# Reading the interface of a minibinder for a Leptospira YhgA-like protein

Target sequence: MLPFVFYHGEKKWILGEYFLNQFSLSQEEQILKDFIPNFRIDLFDLSGVDLKKKLERITLRVVLGVVQRIRDGELDFIAHLPALFSVLVNIEDESKRVEILKKLLLYIYWVRDFKPSTLREVLHTAKLEQYEELTMTTAEQLIAEGIQKGIEKEKLEAASKMFDEGIKIEVILRVTGLTENDLKNHGFL

Starting binder sequence: MKVTVTVSEDEDGNVTITYTFTLTDDGDDDDDDVVFPFLPKDRPYDTEVIDDEENDTMTLIITIYN

In silico complex, binder last:
């Protein structure tokens, strides 16, 4: 069995895309090409391009998973939530991980009436205990913004009722005073 | 990412909302914001998620029943 090589340095890998491109082979060594592993060197794939798509897919998987379950029974939702959140550990940028987790907590608080202690236990189970304080600070942020969010929430409820009645979006915008971005951010567009 | 939303209604009054999320290499649009889909509070509905890794898209389909 021929050895596999994994580069784990801090410098950028600048060699060829395939392992065999790193070797000059003699005529006898050409016969051995079938036995030398020819694999893509994944360090070139760790450029910013692939990483961005992976981050977006991880984010959508968590967000859409929460959305699909958010109106399940309370016990069922809470039982599944740690598995959804644990995927966040695959986001290497901690700043982005925290941002997404805050948005998820805000969404959950906005739709459901969970206590911060319930969501803290979810984070513990998901091995995200370093972020347990976010359950409280996110709830405090929501309460502090509650008067303004209450006004916005009433506008969104009116928009929802108009949408349920088949009113066209441009009419909804005019009546409620919401912006097109408000509707995009809350899923009407 | 890029988000496209379409809405249609059938003859029975059922409404279908389709969110298409396209994963992008160019993060220069306004895609840093996560879009949370609207779900009806008091109406029956179904959701479906389609993950098309080949085309770098994920689709959420919400059917709201009359």

The target is a putative transposase from Leptospira, a YhgA-like domain-containing protein, and the sequence shown may be one domain of it. The 66-residue minibinder sits on a mostly helical site. There the target presents a hydrophobic patch of Leu60, Val63, Leu64 and Val67, adjoined by Leu104 and Tyr107. Its charged residues include Lys52, Lys53, Glu56, Arg57, Arg61 and, in a loop, Arg71.

All structures and binding outcomes here are computational estimates, and none has been measured. Each candidate is compared with the baseline, meaning the best design so far, and its changes carry forward only if it does better.

## The Arg71 edge and the first strand

The first candidate makes the change Y45R in the binder's third strand, where Tyr45 rests against target Arg71. Predicted affinity decreases. Arg45 still touches Arg71 in a shifted pose, but the contact now brings positive charges together. Repulsion is the likely cost, and the starting design remains the baseline.

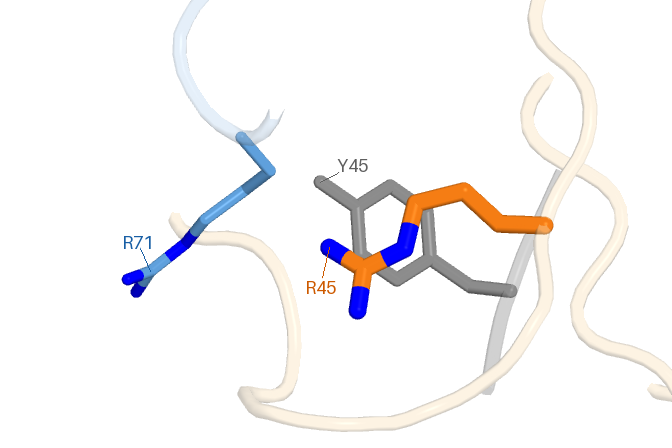
Y45R beside target Arg71, with the old side chain in gray, the new one in orange and target residues in blue. Dashes in these pictures mark polar contacts in a single prediction; the text follows the consensus of the predictions, so the two can differ.

T6E puts a negative charge on the binder's first strand, at a threonine with no consistent target contact. Predicted affinity is essentially unchanged, and Thr6 stays. Although the pose moves, Glu6 finds no partner either, which probably explains the indifference.

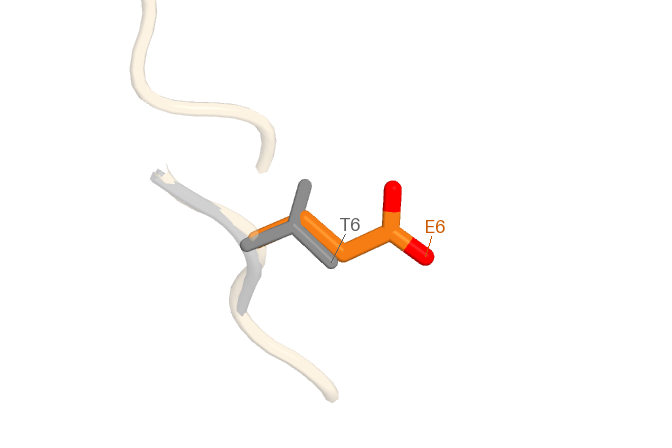
T6E, with the old binder overlaid on the new pose and no target residue near enough to draw.

## Around the central helix

The next candidate pairs F21L with L23A. Binder Phe21, in the second strand, lies on target Leu60 and Leu64, while Leu23, in the following loop, leans on target Glu56 and Arg57. The pair is strongly disfavored by the calculation and is dropped. No reliable pose emerges, so there are no new contacts to read. Both side chains shrink, suggesting lost packing, but their effects cannot be separated.

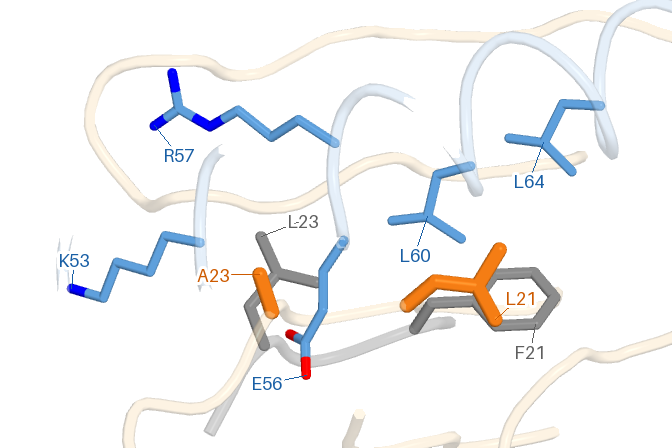
F21L and L23A, shown with target Lys53, Glu56, Arg57, Leu60 and Leu64.

R43D reverses the charge of a binder loop residue that has no stable contact with the target. Predicted affinity holds about level, so the baseline stands. In the shifted pose, Asp43 forms a salt bridge with target Arg174 and binder Phe38 meets target Glu154, while binder Asp33 approaches the like-charged target Glu99. These effects may cancel, or each may be small.

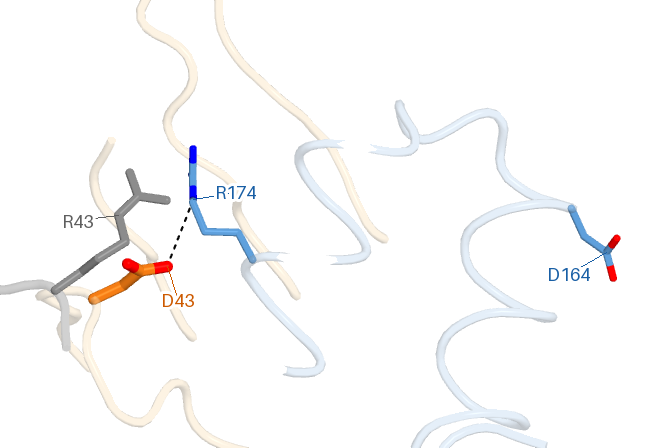
R43D with target Asp164 and Arg174.

F21Y adds a hydroxyl to the binder ring that covers target Leu60 and Leu64. This change is expected to enhance affinity, and it enters the baseline. Tyr21 covers the same leucines, but the pose adjusts and the backbone of binder Pro37 gains a hydrogen bond to target Tyr107. Binder Asp33 also moves near target Glu99. The benefit may come from better overall seating, since no specific partner for the hydroxyl is evident.

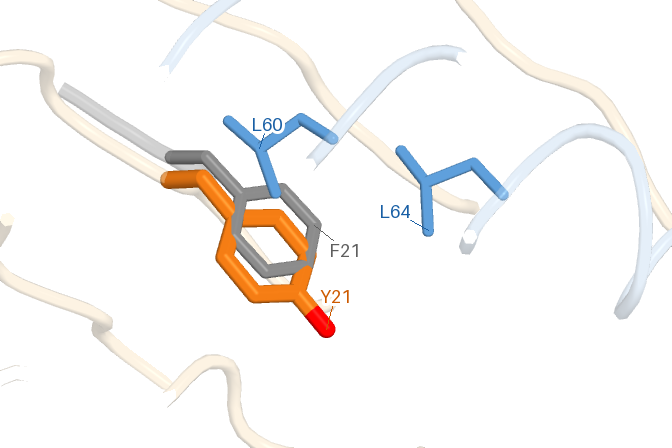
F21Y against target Leu60 and Leu64.

M1H and T24N come together. Binder Met1 and Thr24 both make backbone hydrogen bonds to target Glu56, and Met1 also lies against Glu56 and Leu60 of the target. The pair is expected to reduce affinity and is not kept. The backbone bonds survive a shift in pose, and Asn24 adds contact with target Lys53 and a hydrogen bond to the backbone of target Val49. His1, however, loses the methionine's packing. That loss may outweigh the additions, though neither change is tested alone.

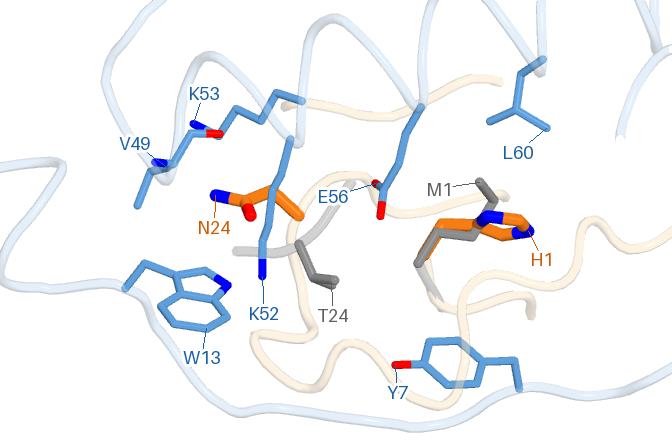
M1H and T24N near target Val49, Lys53, Glu56 and Leu60, with the old binder overlaid on the new pose.

F36M replaces a ring in a binder loop that nestles among target Val63, Lys103, Leu104 and Tyr107. The calculation shows no clear preference, and Phe36 stays. Met36 retains only Val63 and Tyr107 in an altered pose. A flexible hydrophobic side chain apparently does enough here, so a residue with many neighbors is not necessarily irreplaceable.

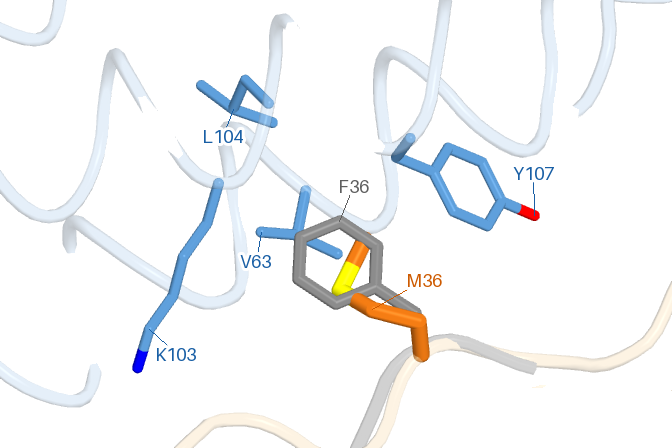
F36M among target Val63, Lys103, Leu104 and Tyr107.

## The binder's strands and the start of its acidic loop

The next candidate combines V5I and D26Y. Binder Val5 has no regular target partner, and Asp26 makes a backbone hydrogen bond to target Lys52. Predicted affinity increases, and both changes carry forward. The pose shifts, with Tyr26 lying on target Phe44 and Val49 and Ile5 on target Lys161. Binder Val3, Val7 and Glu9 also reach target Lys161, Ile167 and Arg174, respectively. A broader contact surface is a plausible reason, but neither change can be credited individually.

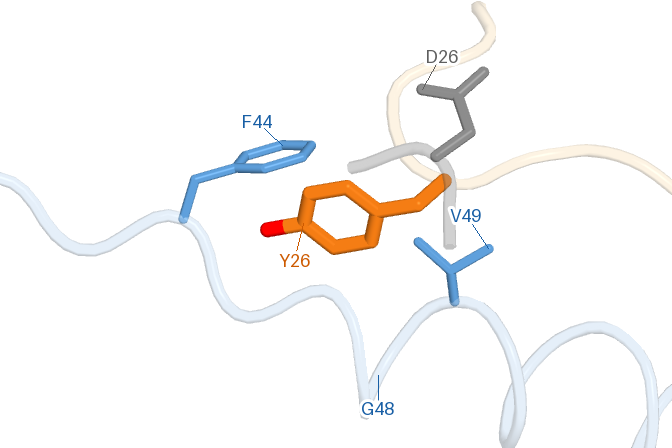
D26Y with target Phe44, Gly48 and Val49.

Y21A cuts the binder's ring over target Leu60 and Leu64 down to a methyl group. Predicted affinity decreases sharply, so Tyr21 stays. Ala21 only grazes target Leu60, and the binder moves, losing contacts with target Lys161, Arg174 and Val175. This single change isolates position 21 and suggests that its bulk both covers the hydrophobic patch and helps seat the rest of the binder.

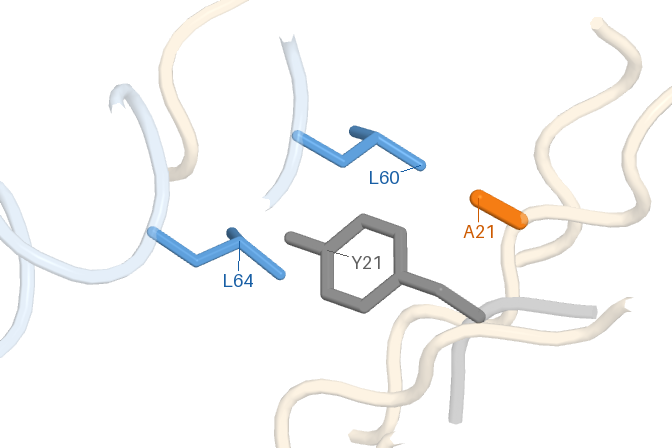
Y21A with target Leu60 and Leu64.

I17G and T47R alter the binder's second and third strands. Ile17 contacts target Val175, while Thr47 just brushes target Gln68. The candidate is heavily disfavored by the calculation and is set aside. Its placement on the target is too uncertain for contacts to explain the result. Glycine could destabilize the strand, or arginine could fit poorly beside a positively charged surface.

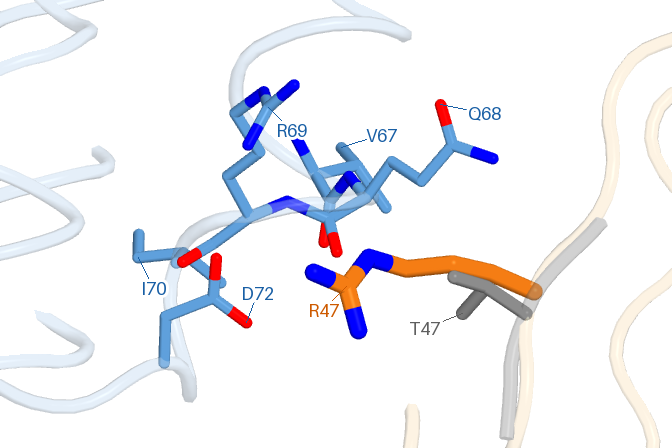
T47R overlaid on the earlier design's pose, near target Val67, Gln68, Arg69, Ile70 and Asp72.

Y26V is tried with V49S. Binder Tyr26 rests on target Phe44 and Val49, and the binder's own Val49 touches target Leu64 and Gln68. Predicted affinity stays about the same, and neither change is adopted. Val26 now contacts target Lys52, as do binder Thr24 and Asp31, while Ser49 hydrogen-bonds to target Gln68. New polar contacts may make up for the hydrophobic packing given away.

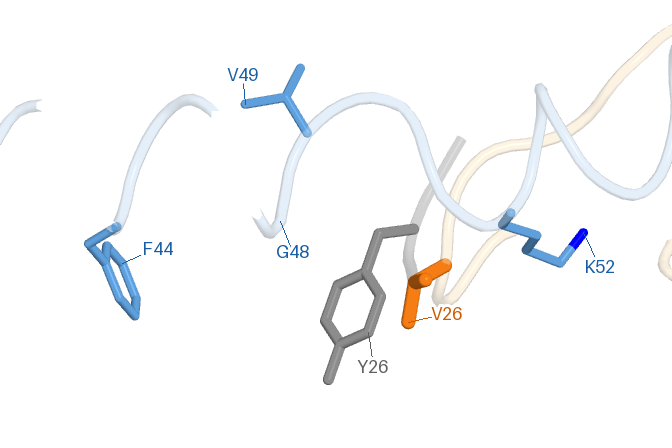
Y26V with target Phe44, Gly48, Val49 and Lys52.

## The loops and the charged rim

L23P changes the binder leucine that lies along target Glu56 and Arg57. It is expected to reduce affinity greatly, and Leu23 is retained. Pro23 hardly reaches Glu56, and the salt bridges from binder Asp25 to target Lys53 and from binder Asp56 to target Arg57 disappear. Charged side chains have nonpolar stems that leucine can cover. Proline probably gives up that packing while also constraining the loop's backbone.

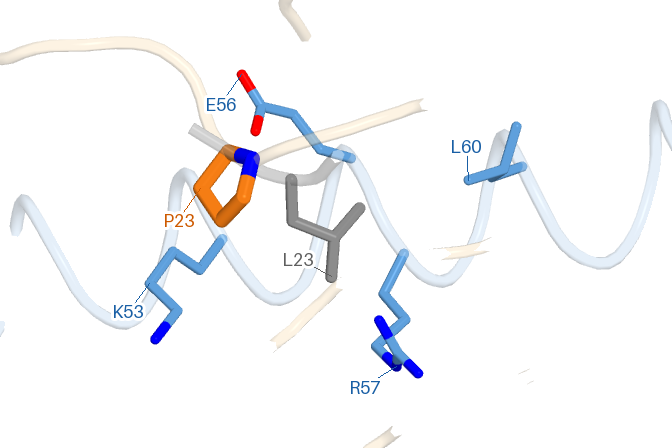
L23P with target Lys53, Glu56, Arg57 and Leu60.

D33I and R43E each replace a residue sitting near a like charge. Binder Asp33 is close to target Glu99 but also forms a salt bridge with target Lys103, and binder Arg43 now lies against target Arg174. Predicted affinity is little altered, leaving the baseline in place. Glu43 pairs with Arg174, whereas Ile33 has no lasting contact. This may be an even trade of salt bridges, although R43D also suggests that pairing with Arg174 is worth little.

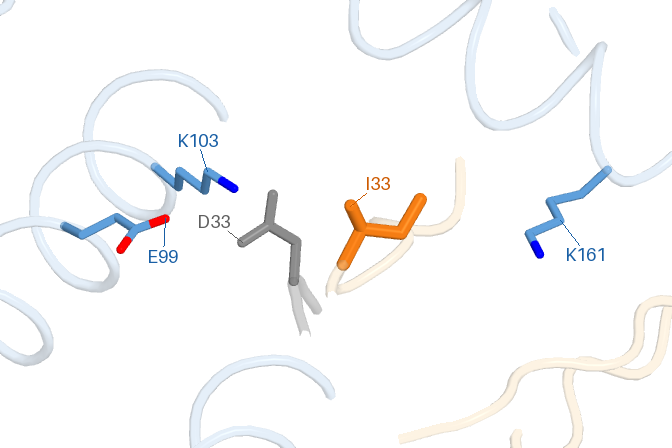
D33I with target Glu99, Lys103 and Lys161.

I5E is combined with D31N. Binder Ile5 touches target Lys161, and Asp31 has no settled partner. The pair is favored by the calculation and becomes the baseline. Glu5 makes no persistent contact, and Asn31 only skims target Lys52 and Glu56. Binder Tyr26 moves from target Val49 to Lys52, and packing against target Lys161 and Val175 is lost. These contacts do not explain the gain, but they suggest that the earlier packing by Ile5 is dispensable.

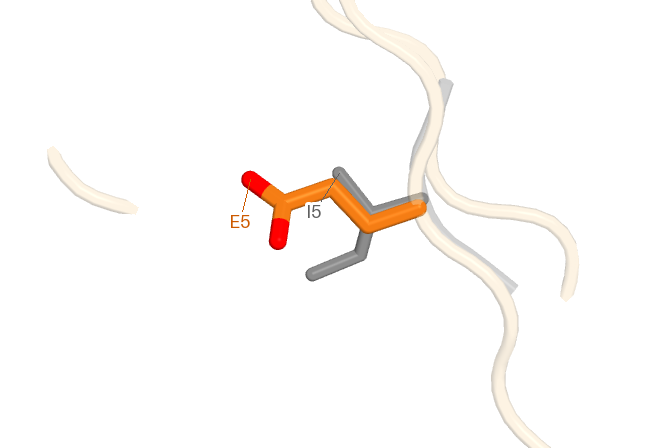
I5E, with the old binder overlaid on the new pose and no target residue within drawing range.

## The loop contacts from Lys52 to Tyr107

Y26D and V34F come next. Binder Tyr26 leans on target Lys52, and Val34 sits against target Thr59 and Val63. Predicted affinity decreases, and both changes are discarded. Asp26 has no stable partner, and Phe34 keeps only Val63. Hydrogen bonds from binder Thr24 and Asp25 to target Lys52 are lost, as is the one from Pro37 to target Tyr107. Either removing the tyrosine or adding bulk at position 34 could disturb the loop.

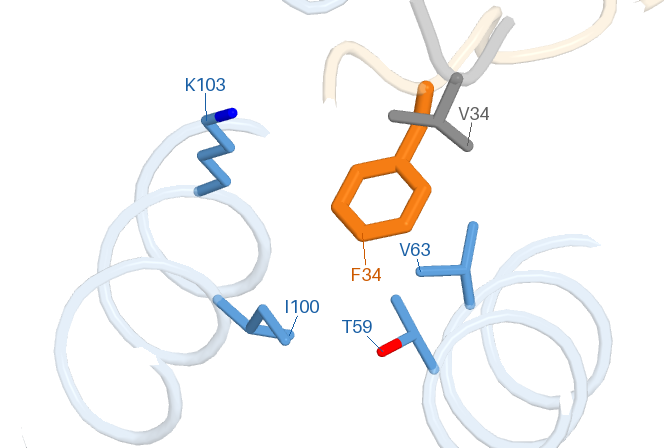
V34F near target Thr59, Val63, Ile100 and Lys103, with the old binder overlaid on the new pose.

P37I replaces the binder proline that touches target Val67 and hydrogen-bonds through its backbone to target Tyr107. Predicted affinity decreases steeply, so Pro37 stays. The pose shifts, Ile37 makes only glancing contact with Tyr107, and binder Leu60 loses target Val67. Since isoleucine is also hydrophobic, proline's contribution probably lies in its shape and its hold on the backbone.

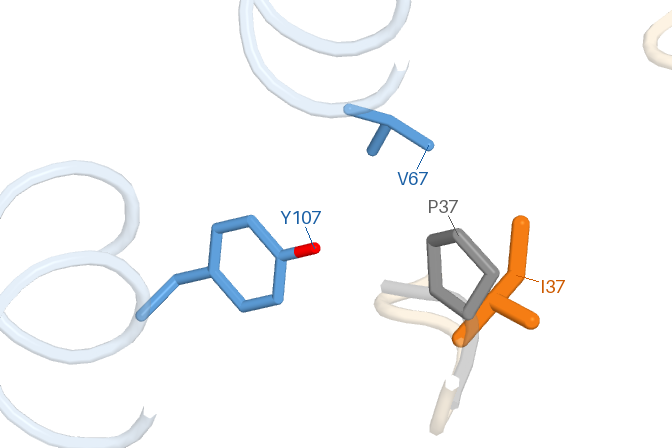
P37I with target Val67 and Tyr107.

## The interface as a whole

The best design is the baseline established by I5E and D31N. Relative to the start it carries V5E, F21Y, D26Y and D31N. Its predicted affinity is much higher, and its interface is modelled with confidence.

Final binder sequence: MKVTETVSEDEDGNVTITYTYTLTDYGDDDNDDVVFPFLPKDRPYDTEVIDDEENDTMTLIITIYN

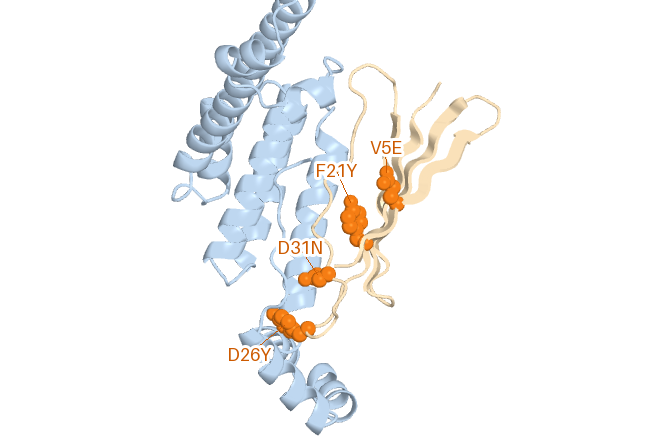
The final complex, with the target in pale blue, the binder in pale orange and side chains that differ from the start as orange spheres.

The predictions favor a binder that covers the target's hydrophobic helical patch with closely fitting side chains. The clearest preferences are an aromatic ring at binder position 21, preferably tyrosine, over target Leu60 and Leu64; leucine at 23 along target Glu56 and Arg57; and proline at 37 beside target Val67 and Tyr107. Binder position 36 accepts phenylalanine or methionine. Binder Met58 and Leu60 also cover the patch, though neither is varied.

At the rim, the favored design sets binder Asp25, Asp33, Glu53 and Asp56 against target lysines and arginines, and keeps Tyr45 against target Arg71. Support for binder Met1, Glu5, Tyr26, Asn31 and Val34 is less direct, because it comes from paired changes. The calculations argue against stripping the ring from position 21, putting proline at 23, exchanging Pro37 for isoleucine, or facing target Arg71 with another arginine. They show no clear reward for adding a peripheral salt bridge from position 43.